# An antibody Fv against a histidine kinase

The starting design is an antibody Fv whose loops rest mainly on β-strands of its target, a histidine kinase (possibly a single domain) from the Stenotrophomonas maltophilia group. All structures and binding effects here are computed, not measured.

Starting design: VH: EVQLVESGGGLVQPGGSLRLSCAASGFSISNAAMHWVRQAPGKGLEWVASISRDGENTYYADSVKGRFTISADTSKNTAYLQMNSLRAEDTAVYYCARESPTPNIPYWGQGTLVTVSS VL: DIQMTQSPSSLSASVGDRVTITCRASQSIGDYLAWYQQKPGKAPKLLIYSADDLASGVPSRFSGSRSGTDFTLTISSLQPEDFATYYCQQDYGNPFTFGQGTKVEIK

Target: MNKLLDDLLAYSRSKLGDGMAIHPVDCDLAQSLGEEVELLRAALHHVPIKYEAEGDARGCFDASSLREAVHNLTTNAAKYGEHGTDVRISLEGLVDQIMITVSNTGAELSDEAFNSLFDPLRRGSHNASQGEHASLGLGLFLVREICHAHRGKVHGRWRDGRTSFVITLPKNAD

Computed backbone of the complex, before any changes:
């Protein structure tokens, strides 16, 4: 309930042109996301969650907001993923960017269906429940806003039975 | 630093067999999808085979299906391409490539040449 | 299978020129298209992924765009190190398929 209200407030602020406020500091995202994964494993105890970090994930980020983004993607993956399959979280530190991928096993989605998941007024039609998809849509909208605040982006794809959401952020954008 | 080093190429007669190796460092191959892509002399790139990051799924181009087998040995951190019943049209440089979690292939080895001729 | 038709097959250009290479998919592939650069004797190097996203470490003079099933790689001001062969690749369907390549040569 409080999460849905907070998400609705964030949505309203974005429509009024305020954008999301973030507070970037120098941090190591590999450690920050590792801590979030441990919390997610405790909360989602019957869903296997696999976490891998590669490269140098240090940079100027709002770790709290990125943990929230990963939280929202992971709970989505656990909720809509095939029962008994794992959720995978990958972090890649590259020379000038960070990539974070959250993936699960699931049914194929079109590009149109993926794009509609980020708009709370639109929904993927295949597994929609009005109440729960409204809450999920607000969570994914928040992920997009967090990415945009870091001058990054998020997109989804489906391949070989897996749905992936990919966050891309500049590491030291000037 | 991610690195891929192919080996095992060489000259082989038609109908023969060859096993290519791709030694990986800087990551565990159990956590990345791996691909073989080939390039005949003076020609373009052709995808050959893939193995999924969990190791449970393999995929092959129609031109090699039934003749080539992709595999991985996590204890040696090495991917393999077993090539049987080789034909002259299999002559190419064979690249090992690692897919990133995004839908792209940023990591390539330097390639190993396979020549199939009498 | 999804065919990728790349044009031109070659072009000649001078340093400083704007260069445009086009790739057409035989069906809708969304944004699942990558561009690679290959120099003789070297492995391909990823330039662009997801149709218009610049790969890590790639100069900003490279850009990609999409209009329907038509995809474009643009080099805004050609540099000496950009003389190479360029390939598009779709990763929407299995199998992955590549365009036939475009060789960019010095005029």
């Amino acid at each position: 309930m409080n999460k849905l209200l907070d998400d609705l407030l964030a949505y309203s602020r974005s429509k009024l042109g305020d954008g999301m406020a973030i507070h970037p500091v120098d941090c190591d995202l590999a450690q920050s996301l590792g801590e979030e994964v441990e919390l997610l494993r405790a909360a989602l105890h019957h869903v296997p969650i696999k976490y891998e970090a590669e490269g140098d994930a240090r940079g100027c980020f709002d770790a709290s907001s990125l943990r929230e983004a990963v939280h929202n993607l992971t709970t989505n993956a656990a909720k809509y993923g095939e029962h008994g399959t794992d959720v995978r979280i990958s972090l890649e530190g590259l020379v000038d960017q960070i990539m974070i991928t959250v993936s699960n096993t699931g049914a194929e989605l079109s590009d149109e269906a993926f794009n509609s998941l980020f708009d709370p007024l639109r929904r993927g039609s295949h597994n929609a429940s009005q109440g729960e998809h409204a809450s999920l849509g607000l969570g994914l909208f928040l992920v997009r806003e967090i990415c945009h605040a870091h001058r990054g982006k998020v997109h989804g794809r489906w391949r070989d039975g897996r749905t992936s959401f990919v966050i891309t952020l500049p590491k030291n954008a000037d | 630093e991610v690195q891929l080093v192919e080996s095992g190429g060489g000259l082989v007669q038609p109908g023969g067999s060859l096993r290519l190796s791709c030694a990986a460092s800087g990551f565990s191959i159990s956590n990345a999808a791996m691909h073989w892509v080939r390039q005949a002399p003076g020609k373009g790139l052709e995808w050959v085979a893939s193995i999924s990051r969990d190791g449970e799924n393999t995929y092959y181009a129609d031109s090699v299906k039934g003749r080539f087998t992709i595999s991985a040995d996590t204890s040696k951190n090495t991917a393999y391409l077993q090539m049987n019943s080789l034909r002259a049209e299999d002559t190419a440089v064979y690249y090992c490539a690692r897919e990133s979690p995004t839908p792209n292939i940023p990591y390539w080895g330097q390639g190993t040449l396979v020549t199939v001729s009498s | 299978d999804i065919q990728m038709t790349q044009s031109p097959s070659s072009l000649s250009a001078s340093v400083g020129d704007r260069v445009t290479i086009t790739c057409r998919a035989s069906q809708s592939i969304g944004d699942y298209l990558a561009w690679y650069q290959q120099k003789p004797g070297k492995a391909p190097k990823l330039l662009i992924y997801s149709a218009d996203d610049l790969a890590s470490g790639v100069p900003s003079r490279f850009s990609g765009s999409r209009s329907g099933t038509d995809f474009t790689l643009t080099i805004s001001s050609l540099q000496p190190e950009d003389f190479a062969t360029y390939y598009c690749q779709q990763d929407y369907g299995n199998p992955f398929t590549f365009g036939q390549g475009t060789k960019v040569e010095i005029k």

Numbering is sequential along each chain. Binder residues are labelled heavy or light, and unlabelled residues belong to the target.

Heavy R98 forms salt bridges with E54 and E92, while light D52 and light D53 pair with K153. Light S56 meets the loop from L94 to D96, and both chains reach the stretch from R157 to D160. Each step modifies the working design, the best one so far.

## The heavy-chain loops

Step 1 makes heavy P101S/P103E/Y107G. The first proline lies against S90, E92 and T101, the second against R157, and the tyrosine hydrogen-bonds to E92. If these substitutions are introduced, binding is predicted to weaken greatly. The variant has no reliable placement on the target. Losing two prolines and adding a glycine may leave CDR-H3 too flexible.

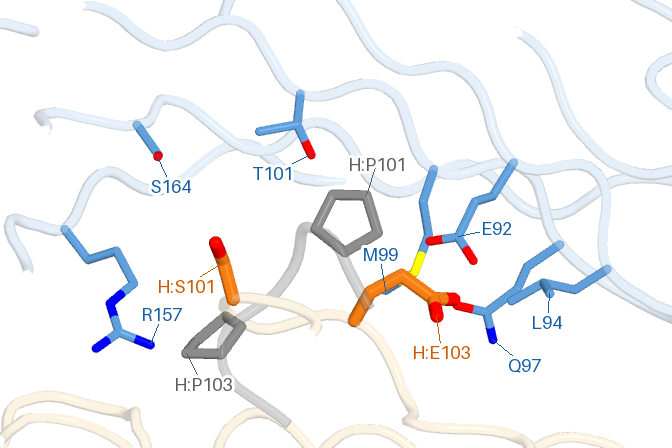
Heavy P101S/P103E overlaid on the earlier pose near E92, T101 and R157, with old side chains gray, new ones orange and target residues blue. Dashes in these pictures mark polar contacts in a single prediction; a bond that most other predictions lack is treated as absent in the text.

Step 2 adds a hydroxyl, through heavy F27Y, to a ring that grazes E54. The binder with this substitution is a weaker predicted hit than the working design. Its position is uncertain, and so faint a contact does not explain the loss.

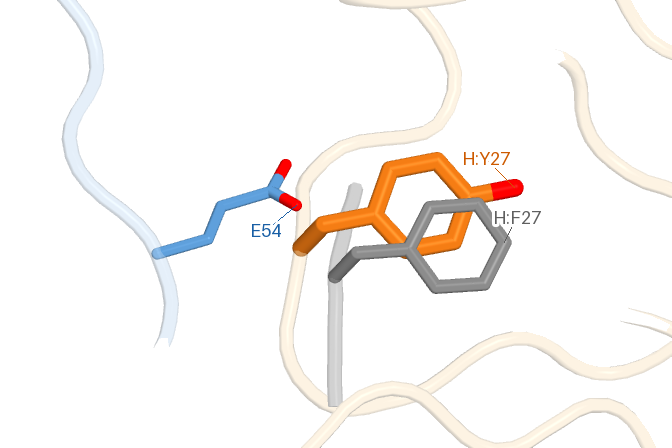
Heavy F27Y beside E54.

Step 3, heavy Y59F/P101D, changes a tyrosine resting on D160 and the proline against S90, E92 and T101. The bottom line is much poorer predicted binding. No dependable arrangement emerges. Aspartate may repel E92, although the missing tyrosine hydroxyl could also matter.

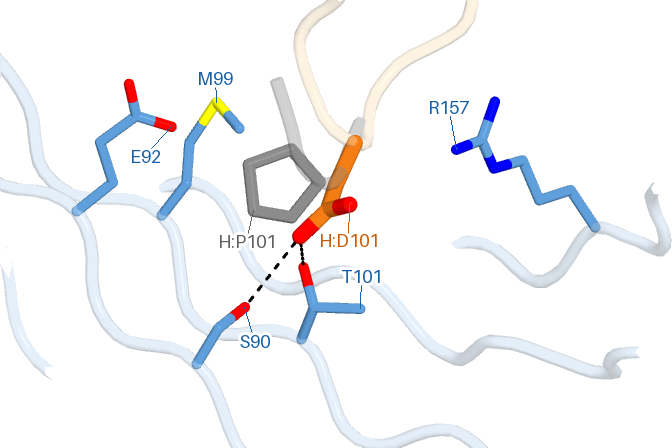
Heavy P101D near S90, E92 and T101.

## The light chain along R157 to D160

Step 4, light F96I, replaces a CDR-L3 ring lying against R159. Assessed against the target, the variant shows a loss in computed affinity. Its placement is unresolved, but a branched side chain plausibly covers arginine less well than a flat ring.

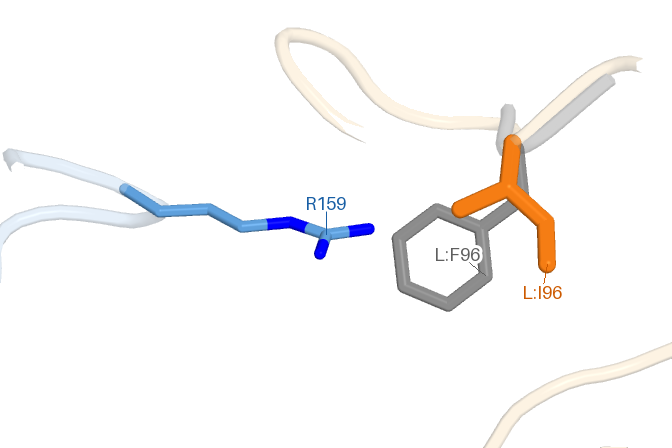
Light F96I beside R159.

Step 5, light N94F, replaces an asparagine that hydrogen-bonds to R159 and D160. The predicted effect is improved target engagement, and the substitution is kept. The phenylalanine finds no lasting partner, so its own contacts do not explain the gain. Elsewhere, light R66 pairs with D111 and light Y92 bonds to E108, although light D31 nears the like-charged D111. Heavy R98 and heavy Y107 release E92, suggesting that the Fv settles differently.

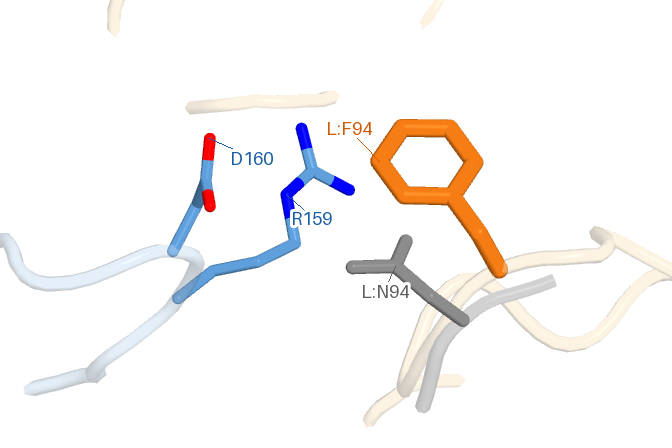
Light N94F near R159 and D160.

Step 6, light Y32N, shrinks a CDR-L1 residue that leans on R157 and bonds to the W158 backbone. If asparagine is introduced, binding is expected to improve, so it is carried forward. It hydrogen-bonds to R157, which may prefer a compact polar partner on this side.

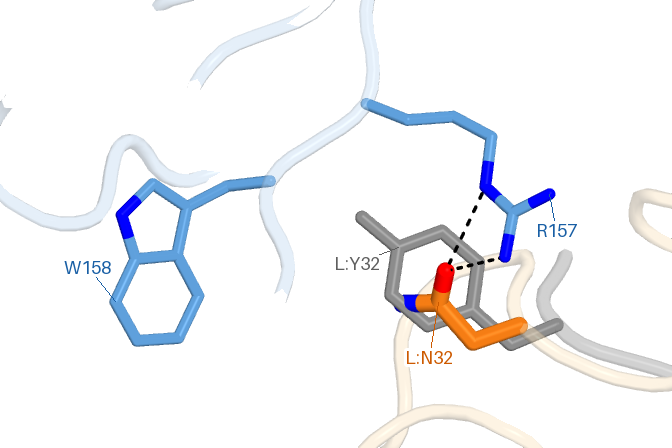
Light Y32N near R157 and W158.

## The L94 to Q97 turn and other contacts

Step 7 makes light A55Q/S56N in CDR-L2. The alanine brushes Q97, while the serine fits against L94 and Q97 and hydrogen-bonds to D96. This binder is a far weaker predicted hit than the working design. It cannot be placed with confidence, perhaps because the larger side chains crowd the turn.

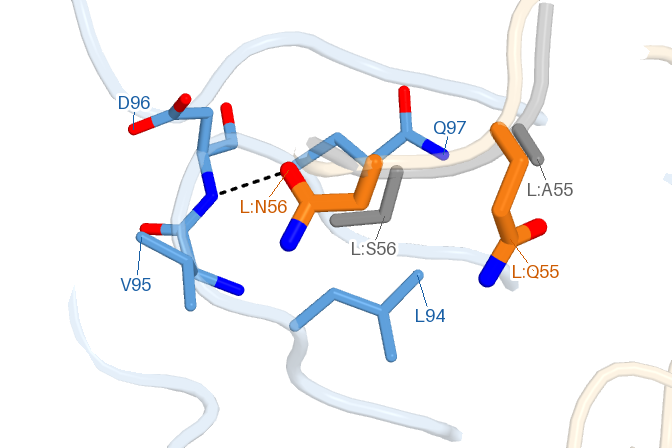
Light A55Q/S56N beside L94, V95, D96 and Q97.

Step 8 combines heavy R98K with light S56F/Y92Q. The arginine pairs with E54, the serine bonds to D96, and the tyrosine contacts E108 and W158. The prediction comes down to much poorer binding. Lysine preserves the salt bridge, but phenylalanine lies along V95 to Q97 without the hydrogen bond, and glutamine only skims the target. The light-chain changes therefore seem the likelier causes.

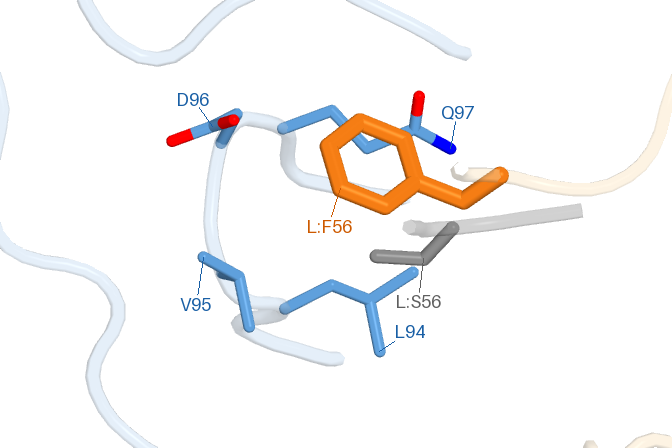
Light S56F beside L94, V95, D96 and Q97.

Step 9 joins heavy S100T to light N32Y/F96Y. The serine bonds to E92, the asparagine bonds to R157, and the phenylalanine now scarcely reaches R159. Against the target, this variant shows a large loss in modelled affinity. No clear binding geometry remains. Undoing step 6 probably contributes, though the three effects cannot be separated.

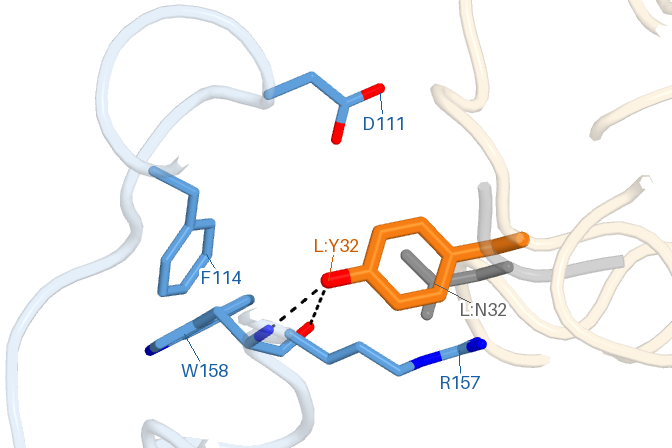
Light N32Y near D111, F114, R157 and W158.

## The heavy chain over R157 to R159

Step 10 makes heavy N31H/S52N/P103F. The asparagine touches E52, the serine has no stable partner, and the proline's backbone bonds to R157. Predicted engagement improves, and all three substitutions enter the working design. Histidine contacts E52 and bonds to E54, the new asparagine grazes D160, and phenylalanine spreads across R157, W158 and R159. Heavy R98 also regains E92. Broader packing and the added polar bonds may both help.

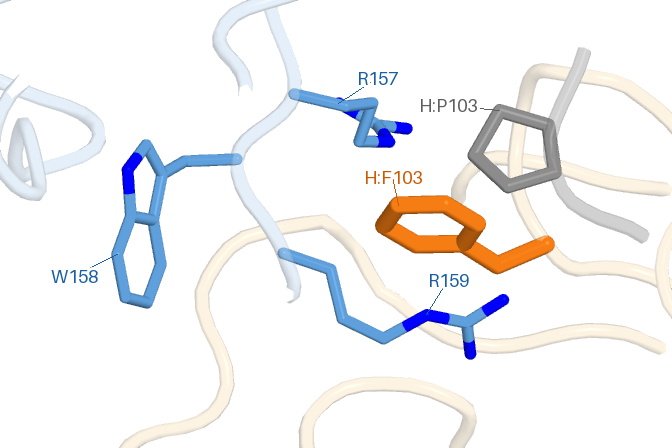
Heavy P103F near R157, W158 and R159.

Step 11 pairs heavy F103E with light S56I, replacing that new ring and the serine bonded to D96. If both are introduced, binding is predicted to weaken sharply. Glutamate forms salt bridges with R157 and R159 but leaves W158, and isoleucine touches only Q97. Charge pairing apparently cannot repay the combined loss of packing and hydrogen bonds.

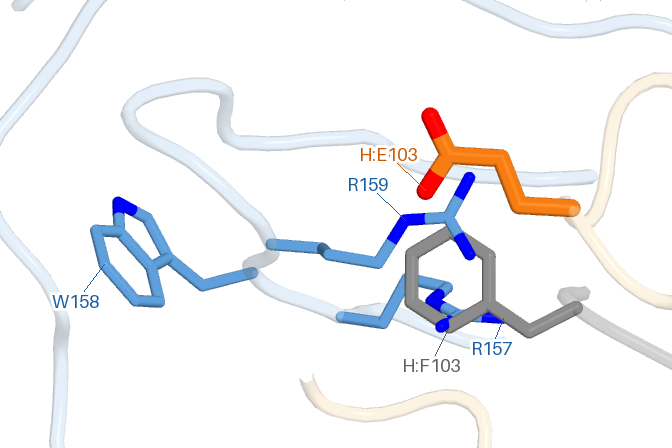
Heavy F103E near R157, W158 and R159.

Step 12 makes heavy R53D/T102W/F103W. The arginine pairs with E52 close to the like-charged R88, the threonine touches V166, and the phenylalanine covers R157 to R159. The resulting binder is a much weaker hit in the prediction. Its pose is indeterminate. Adjacent tryptophans may be too bulky, and aspartate may repel E52.

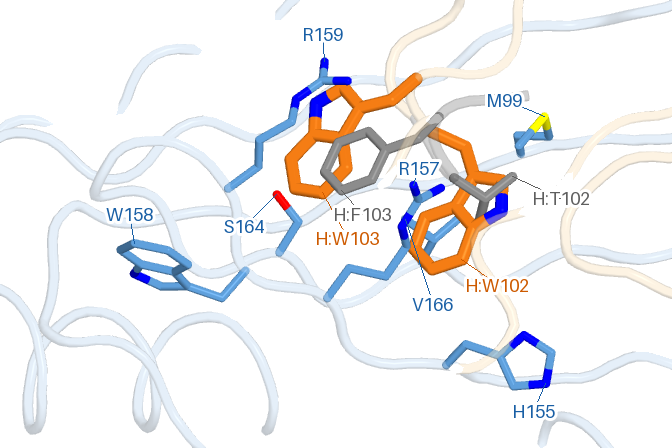
Heavy T102W/F103W near H155, R157, W158, R159 and V166.

Step 13, heavy F103L, changes only the ring covering R157 to R159. The upshot is essentially unaffected predicted binding, and phenylalanine stays. Leucine loses W158 but still lies against both arginines, suggesting that nonpolar packing matters more here than aromaticity.

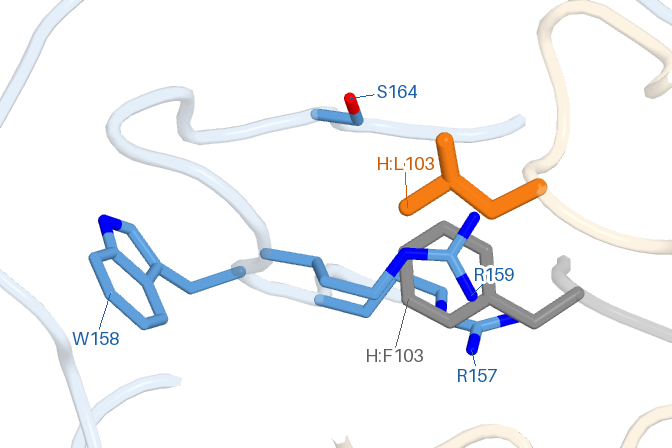
Heavy F103L near R157, W158, R159 and S164.

## Heavy-chain contacts around the sheet

Step 14 makes heavy N57Y/P106L. The asparagine rests on D160, and the proline makes no persistent contact. Evaluated against the target, the variant gains predicted affinity and becomes the working design. Tyrosine still meets D160, while leucine reaches L94. Heavy T102 adds a backbone bond to R157, and light D31 engages H155 and R157. The new hydrophobic contact plausibly helps, but neither substitution is tested alone.

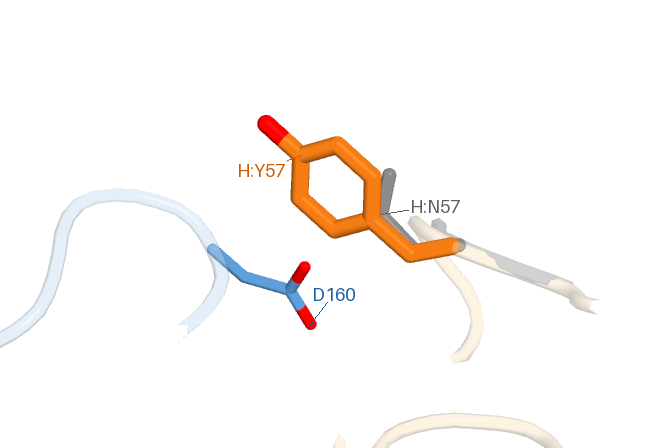
Heavy N57Y beside D160.

Step 15, heavy H31F, replaces the histidine that touches E52 and bonds to E54. Modelled engagement is comparable to that of the working design, which keeps histidine. Phenylalanine lies against E52, E54 and E92, so wider packing may offset the lost hydrogen bond.

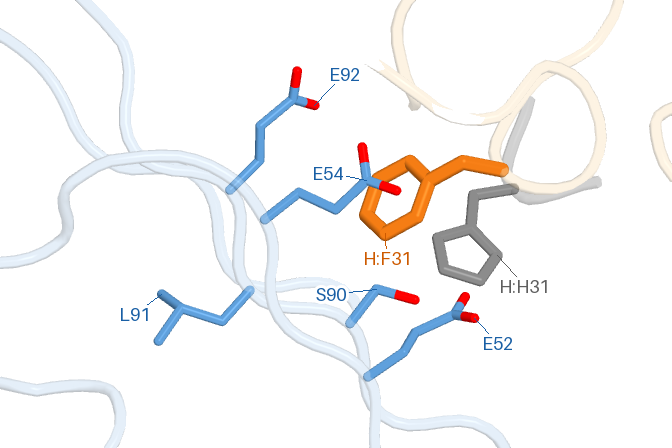
Heavy H31F near E52, E54 and E92.

Step 16, heavy Y57N/F103D/L106V, alters residues resting on D160, R157 to R159, and L94, respectively. If these changes are made, binding is expected to weaken greatly. Asparagine and valine lose steady contact, while aspartate pairs with R159 but gives up R157 and W158. Shortening all three side chains probably sacrifices too much packing.

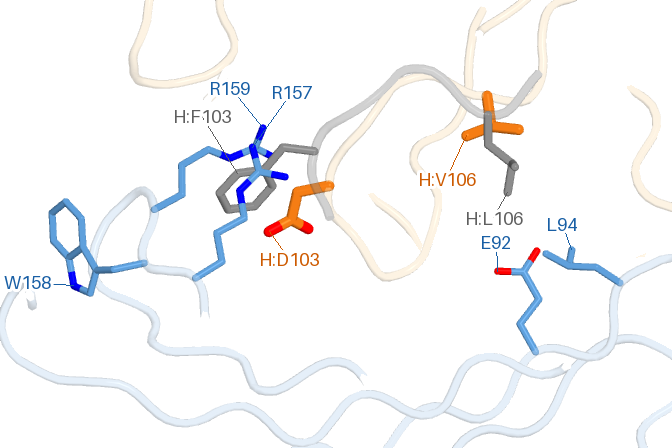
Heavy F103D/L106V near E92, L94, R157, W158 and R159.

Step 17, heavy Y57Q/E99L, replaces the tyrosine on D160 and a glutamate paired with R159. The bottom line is far poorer computed binding. No trustworthy pose results. Leucine cannot form the salt bridge, a likely cost, though losing the ring may also contribute.

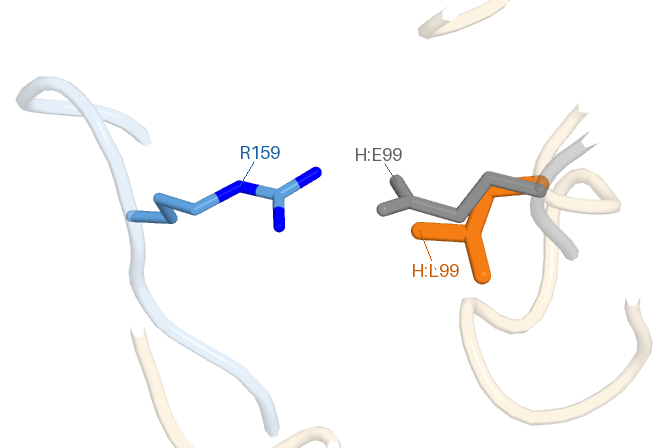
Heavy E99L overlaid on the earlier pose beside R159.

## The whole interface

The design from step 14 is the best overall, carrying heavy N31H/S52N/N57Y/P103F/P106L and light Y32N/N94F. It is predicted to bind far better than the start, with a confidently modelled interface.

Final design: VH: EVQLVESGGGLVQPGGSLRLSCAASGFSISHAAMHWVRQAPGKGLEWVASINRDGEYTYYADSVKGRFTISADTSKNTAYLQMNSLRAEDTAVYYCARESPTFNILYWGQGTLVTVSS VL: DIQMTQSPSSLSASVGDRVTITCRASQSIGDNLAWYQQKPGKAPKLLIYSADDLASGVPSRFSGSRSGTDFTLTISSLQPEDFATYYCQQDYGFPFTFGQGTKVEIK

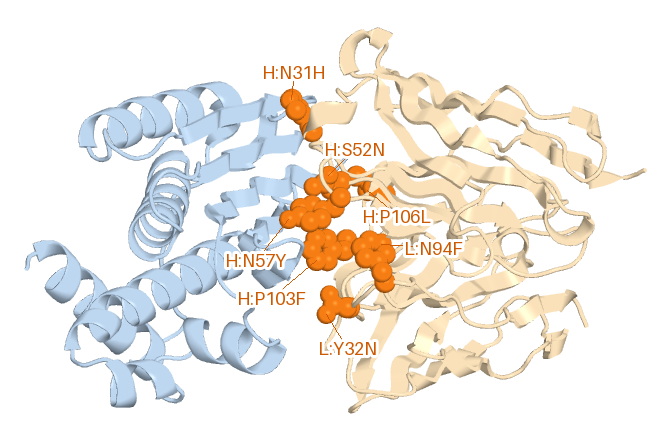
The final complex, with the target pale blue, the binder pale orange and side chains that differ from the start as orange spheres.

The predictions favor nonpolar packing surrounded by well-placed polar partners. At R157 and R159, that means phenylalanine or leucine at heavy 103, phenylalanines at light 94 and light 96, and asparagine at light 32, with heavy E99 and light D31 supplying countercharge. Around this center, they favor tyrosine at heavy 57 together with leucine at heavy 106, either histidine or phenylalanine at heavy 31, and a small hydrogen-bonding serine at light 56. Heavy R98 pairs with E92, and light D52 and light D53 with K153.

The predictions disfavor tyrosine at heavy 27 and isoleucine at light 96, each tested alone. They also argue against acids at heavy 103, larger residues at light 56, paired tryptophans in CDR-H3, and replacing heavy P101 or heavy E99, although these warnings rest on combined substitutions. On this charged surface, a new salt bridge does not by itself promise better predicted binding.